User: A phenylalanine sits among valines on one helix of the binding site in this bacterial HTH hxlR-type domain-containing protein. How does a 68-residue minibinder meet that surface?

Target: MKPSHFNLPPGACQEAAAVLERIADKWSVFVIVSLSDGSLRFNELKRSVEGVSQKVLTSTLRNLERDGFITRTVTPTVPPRVDYELTALGRDVLVPLDALADWAIARRTVVAEARAAFDRHQLVQTQAGSAVAVPSRHSVSPESDVSRVSDSNLSGLPLGSEALPVYET

Starting binder: SILLKFLILQLFDARENGQISPEFIRSLLDIAYRRYGERGYRIMYYFIKNTFADDDDVQDLLRRIRRR

Co-folded model of the target and the binder:
């Protein structure tokens, strides 16, 4: 069996992947973040996590408790009161989540511009296949490929072998 | 507060998916108010106002909400 990623002991990569999968789960992240300022009851959580259904919240809380990110405390009132609170592990994970949120907010326009450029390029190629002759933008694909040297070992050339840059100026 | 940051991320996701609605914006402002009071509400309100300055529908919605 081949070694795991980064010379980790057997099973360590699977354990790390499971943690990564948890923090990549949208609902898990929103629950953890909602608990950052203290414990909440189920219905308070449901009101704090926009768009979550009761079924999804229930399963999310179960998984987070099972993984050790939260604790569930039952107070024997009538009806019973159930409170959810972050563990030390759950509070630890707020640090990378906070950094990721800062990064995502700061870089949102870069991602949006890339998406828009991709969508415009797809639209041009679709229209170029119509019966109407549309000027091809593939004829110019110049200096934007300066990093092509780093890609020269790959046989997969960019679709736009044209001189025009994809980056529309 | 990290919760406000994640509400902001939800706002951007909804914008990208064309899912901004009066109910959605009202829900985010209500969450901010319940958790952080008037200060949280104002932070979120003015962030939305400034970020969507060029969106007349959002601006009209914010004006109606503000009057309450």
């Amino acid at each position: 069996m081949k070694p795991s990623h980064f010379n980790l002991p057997p099973g360590a990569c699977q354990e790390a992947a499971a943690v990564l999968e948890r923090i990549a789960d949208k609902w898990s992240v929103f629950v953890i973040v909602s608990l950052s300022d203290g414990s909440l009851r189920f219905n308070e959580l449901k009101r704090s996590v926009e768009g979550v259904s009761q079924k999804v919240l229930t399963s999310t809380l179960r998984n987070l408790e099972r993984d050790g990110f939260i604790t569930r405390t039952v107070t024997p009132t009538v009806p019973p009161r159930v409170d959810y609170e972050l563990t030390a592990l759950g509070r630890d994970v707020l640090v990378p989540l906070d950094a990721l949120a800062d990064w995502a907010i700061a870089r949102r326009t870069v991602v949006a511009e890339a998406r828009a450029a991709f969508d415009r390029h797809q639209l041009v190629q679709t229209q170029a296949g119509s019966a109407v002759a549309v000027p091809s933008r593939h004829s110019v694909s110049p200096e934007s490929d300066v990093s092509r040297v780093s890609d020269s070992n790959l046989s997969g050339l960019p679709l736009g072998s044209e001189a025009l840059p994809v980056y529309e100026t | 507060s990290i919760l406000l940051k994640f509400l902001i991320l939800q706002l951007f996701d909804a914008r990208e998916n064309g899912q901004i609605s009066p109910e959605f914006i009202r829900s985010l402002l209500d969450i901010a108010y319940r958790r952080y009071g008037e200060r949280g509400y104002r932070i979120m309100y003015y962030f939305i106002k400034n970020t969507f300055a060029d969106d007349d529908d959002v601006q009209d919605l914010l004006r109606r909400i503000r009057r309450r």

Model: The binder's first helix lies against that residue, Phe30, and a largely hydrophobic patch including target Val33, Leu97, Ala101 and Ile105. Its second helix meets a more polar stretch, from target Ser34 to Glu50. All structures here are models, so every effect on binding is a prediction, not a measurement.

User: What does Arg34Phe do in the binder's second helix?

Model: Predicted affinity increases. The arginine hydrogen-bonds to the backbone of target Arg47, but puts two positive charges close together. Phenylalanine rests against target Glu44 and Arg47, and binder Arg35 gains a hydrogen bond to target Ser48. Relief of repulsion plausibly contributes. This mutant becomes the current lead.

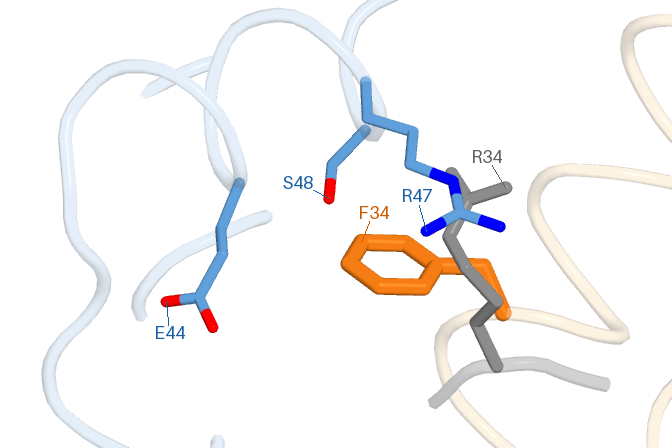
Arg34Phe beside target Glu44, Arg47 and Ser48, with the old side chain gray, the new one orange and target residues blue. Only one of the repeated predictions is pictured each time, with dashes for its possible hydrogen bonds; the text goes by what most predictions agree on, which may be fewer bonds.

User: And Leu7Arg, in the first helix?

Model: Predicted affinity is far lower, and no reliable binding arrangement emerges. The leucine has no lasting contact with the target, so lost contacts cannot explain this. A long, charged side chain may disturb the binder's own packing.

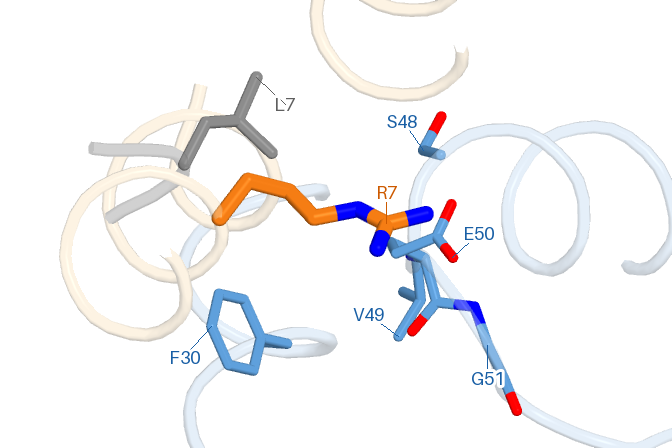
Leu7Arg overlaid on the earlier pose, near target Phe30, Ser48 and Glu50.

User: How about Glu16Trp, further along that helix?

Model: Predicted affinity is essentially unchanged. A salt bridge with target Arg115 gives way to nonpolar contact with target Val111 and Ala112, while binder Gln10 loses a hydrogen bond to the backbone of target Glu50. Gains and losses may cancel. The current lead keeps glutamate.

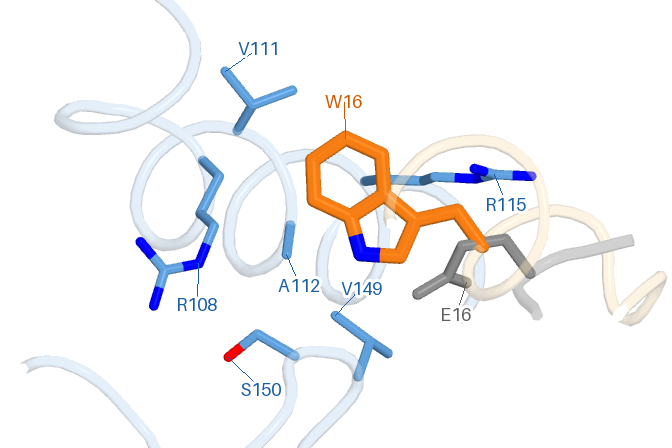
Glu16Trp with target Val111, Ala112 and Arg115.

User: What happens with Lys5His in the first helix?

Model: The modelled interface deteriorates sharply. Lysine forms salt bridges with target Asp98 and Asp102 and lies against Ala101 and Ile105. With histidine, the binder cannot be placed with confidence. Being shorter and mostly neutral, it probably cannot satisfy that acidic pair.

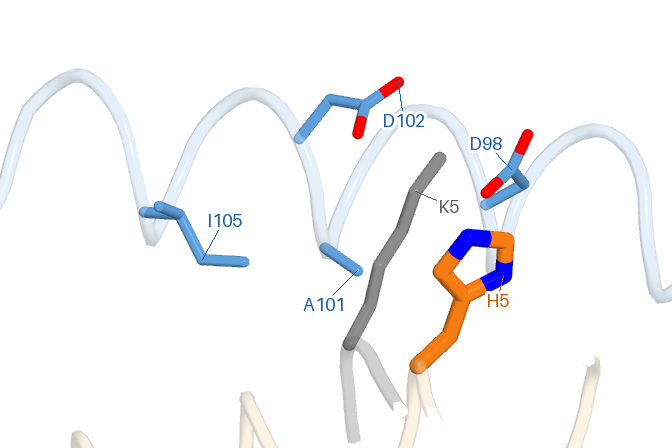
Lys5His overlaid on the earlier pose, beside target Asp98 and Asp102.

User: And Ile2Ala, near the binder's N-terminus?

Model: Predicted affinity is probably lower, though the result is uncertain. Isoleucine reaches target Val33, Leu97 and Asp98, whereas alanine touches only Val33. A methyl group may leave this corner underfilled, so isoleucine stays.

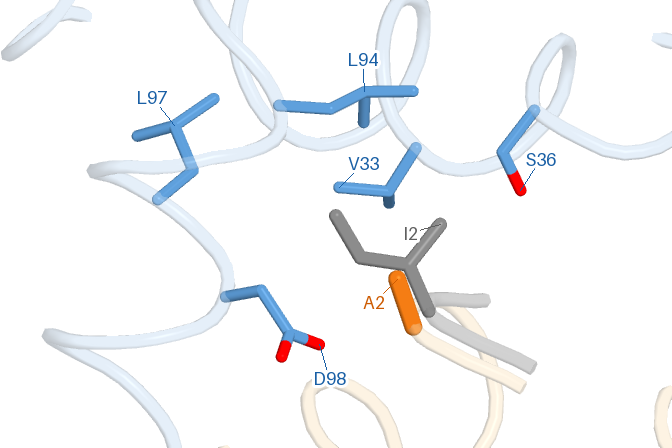
Ile2Ala with target Val33, Leu97 and Asp98.

User: What about Ile31Met in the second helix?

Model: It is predicted to be very harmful. Isoleucine touches target Ser48 and Glu50; methionine keeps only Ser48. As the binder repositions, its Leu28 loses target Glu50 and its Arg35 loses the hydrogen bond to Ser48. The compact, branched side chain may help seat this helix.

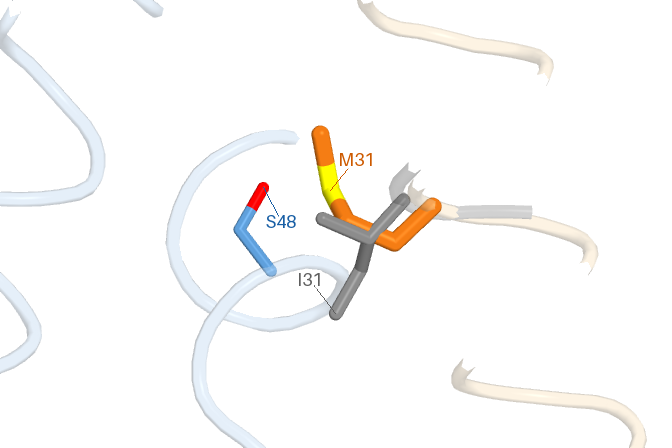
Ile31Met beside target Ser48.

User: How does Asp13Glu fare in the first helix?

Model: The modelled interface improves, and this mutant becomes the current lead. Neither residue touches the target consistently, so the contacts offer no explanation. Glutamate generally suits helices better than aspartate, which could matter here.

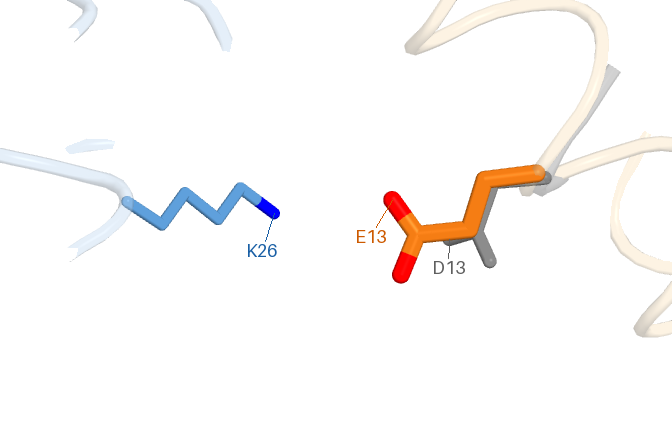
Asp13Glu near target Lys26.

User: And Thr51Val, in the third helix?

Model: Predicted affinity decreases greatly, with no dependable placement of the binder. The threonine makes no persistent target contact in the current lead, leaving the cause unclear. Valine has a similar shape but lacks the hydroxyl, which may serve the binder's own structure.

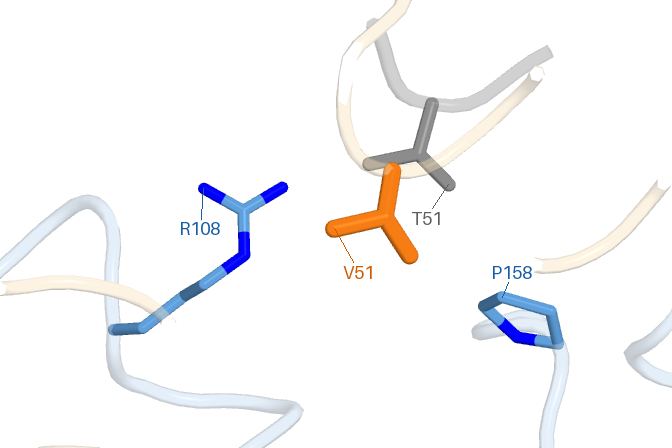
Thr51Val overlaid on the earlier pose, near target Arg108 and Pro158.

User: What does Phe6Tyr do in the first helix?

Model: It is predicted to be harmless, with no clear gain. Both rings nestle among target Val29, Phe30, Val33, Leu97 and Ala101, and tyrosine adds a hydrogen bond to the Leu97 backbone. That bond may only repay the cost of burying a hydroxyl. Phenylalanine stays.

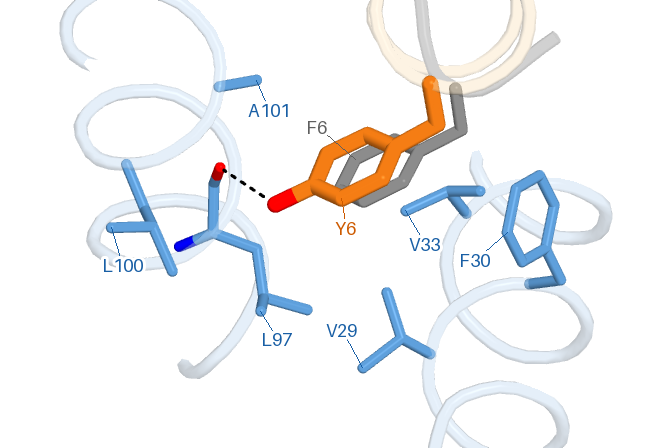
Phe6Tyr among target Val29, Phe30, Val33, Leu97 and Ala101.

User: And Leu9Ile, a helical turn away?

Model: Predicted affinity is lower. Leucine covers target Ala101, Ala104 and Ile105, but isoleucine misses Ala104. Branching nearer the backbone seems to fit less well over these small alanines.

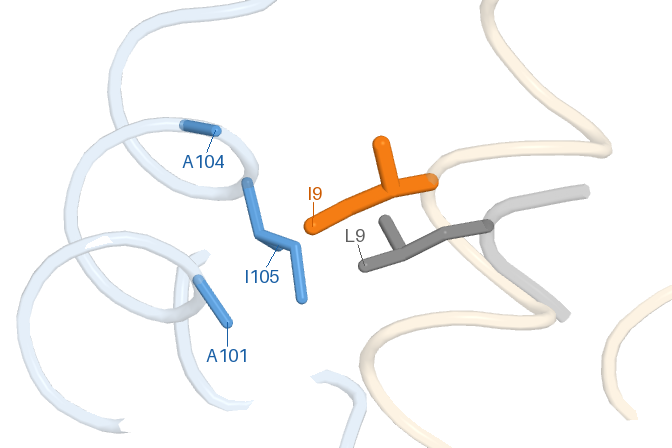
Leu9Ile with target Ala101, Ala104 and Ile105.

User: What about Arg35Leu in the second helix?

Model: Predicted affinity decreases steeply. Arginine lies against target Leu40 and hydrogen-bonds to Ser48 and the Ser34 backbone. Leucine touches Leu40 and Ser48 but cannot make those bonds, a likely source of the loss. Binder Leu28 also leaves target Glu50, although binder Ser27 gains a hydrogen bond to it.

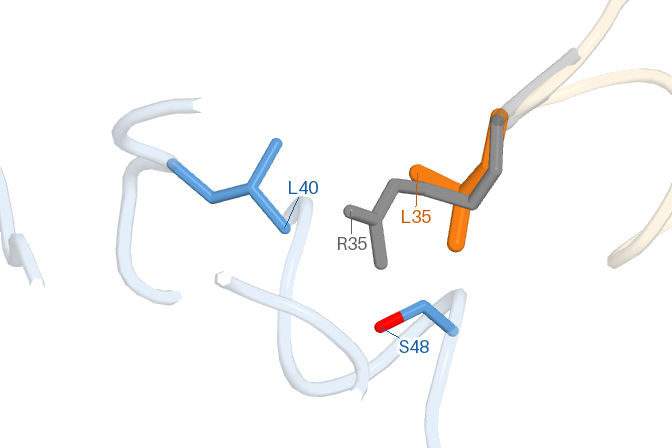
Arg35Leu beside target Leu40 and Ser48.

User: And Arg35Met?

Model: The modelled interface deteriorates, though less than with leucine. Methionine also touches target Leu40 and Ser48 without the hydrogen bonds. Together, these mutants suggest that nonpolar contact cannot replace arginine's polar tip, and the current lead retains it.

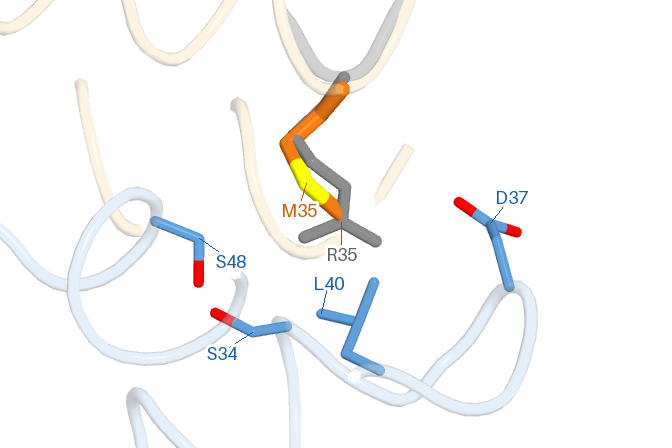
Arg35Met with target Ser34, Asp37, Leu40 and Ser48.

User: What happens when Phe12Ile and Asn17Asp come together in the first helix?

Model: The pair is predicted to be helpful, and both edits enter the current lead. Phenylalanine touches target Ile105 and Arg108, isoleucine only Arg108, and neither residue at binder position 17 engages the target steadily. The binder resettles, with its Gln10 touching target Glu50, its Ser27 hydrogen-bonding to Glu50, and its Tyr36 meeting target Asp37. Better seating may explain the gain, but neither edit can be credited alone.

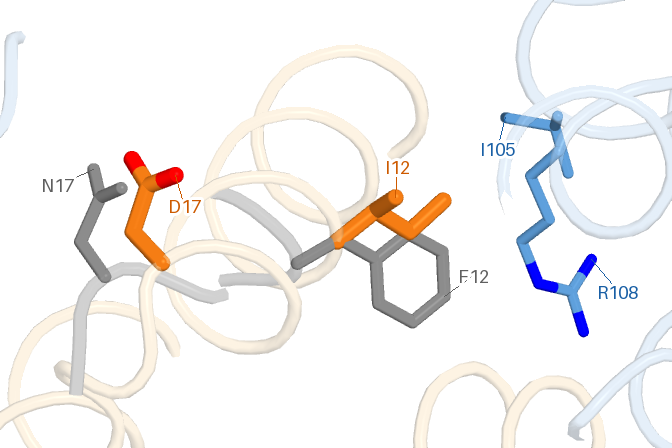
Phe12Ile and Asn17Asp, with target Ile105 and Arg108.

User: How does Phe6Tyr behave on this background?

Model: Predicted affinity again stays about level. Tyrosine keeps the same hydrophobic neighbours and adds the hydrogen bond to the backbone of target Leu97. The pocket appears to accept either ring, and the edit is not carried forward.

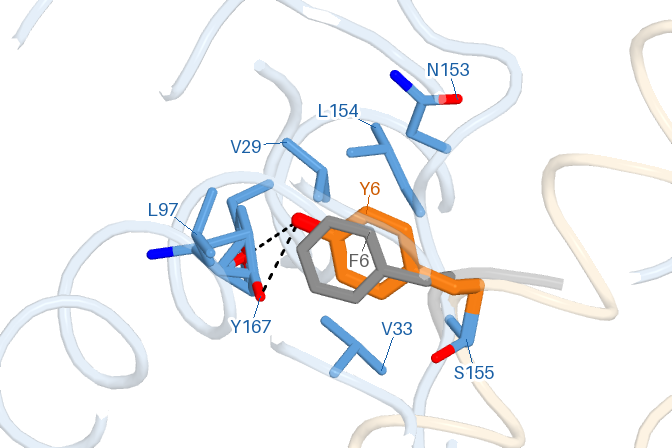
Phe6Tyr with target Val29, Val33 and Leu97.

User: And Ile20Val, in the loop after the first helix?

Model: It is predicted to be neutral. Neither side chain holds a contact with the target, which fits the small effect of removing a carbon here. Isoleucine remains.

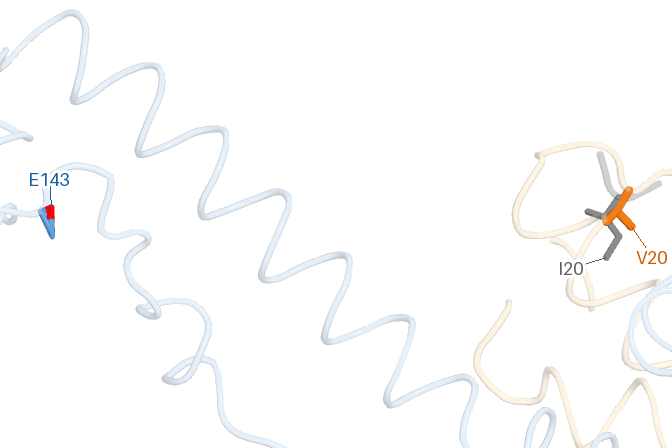
Ile20Val near target Glu143.

User: What does Gln10Glu do in the first helix?

Model: Predicted affinity is much lower. Glutamine touches target Phe30 and Glu50. Glutamate keeps Phe30 and gains a salt bridge with target Lys26, but leaves Glu50, perhaps through charge repulsion. Binder Leu28 also loses Glu50, and hydrogen bonds disappear between binder Arg35 and target Ser48, and between the binder's Thr51 backbone and target Arg108. A new salt bridge need not make up for a displaced interface.

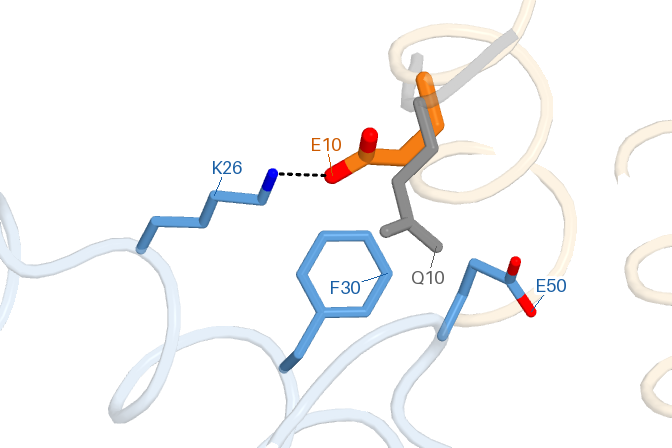
Gln10Glu with target Lys26, Phe30 and Glu50.

User: How does Thr51Val fare in the current lead?

Model: It is again predicted to be very harmful. Threonine now hydrogen-bonds through its backbone to target Arg108. Valine preserves that bond and adds contact with the same arginine, so these contacts do not account for the loss. A role for the hydroxyl within the binder would fit both results, but remains conjecture.

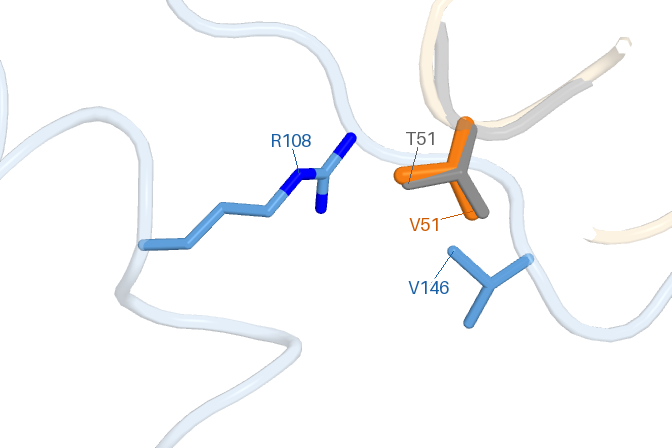
Thr51Val near target Arg108 and Val146.

User: Which design is best overall, and what does this target want from a binder?

Model: The best carries Phe12Ile, Asp13Glu, Asn17Asp and Arg34Phe. Its predicted affinity is far higher than the starting binder's, and its interface is modelled with confidence.

Final binder: SILLKFLILQLIEAREDGQISPEFIRSLLDIAYFRYGERGYRIMYYFIKNTFADDDDVQDLLRRIRRR

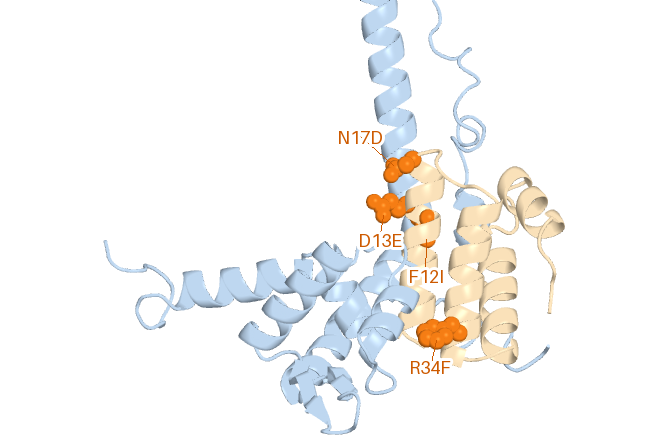
The final complex, with the target pale blue, the binder pale orange and side chains that differ from the start as orange spheres.

On the binder's first helix, the predictions favor an aromatic ring at position 6 in the pocket by target Phe30, leucine at 9 over target Ala101 and Ala104, and probably a sizeable hydrophobic residue at 2. They favor lysine at 5 for target Asp98 and Asp102, and neutral glutamine at 10 beside target Glu50.

On the second helix, they favor isoleucine at 31, phenylalanine over arginine at 34 beside target Arg47, and a hydrogen-bonding arginine at 35 for target Ser34 and Ser48. Binder positions 16 and 20 tolerate the alternatives tried.

The predictions argue against placing like charges near target Arg47 or Glu50, and against trading the polar ends of binder Lys5 and Arg35 for less suitable partners. They also favor keeping binder Leu7 and Thr51 and choosing glutamate at 13, even though direct contacts do not explain those preferences.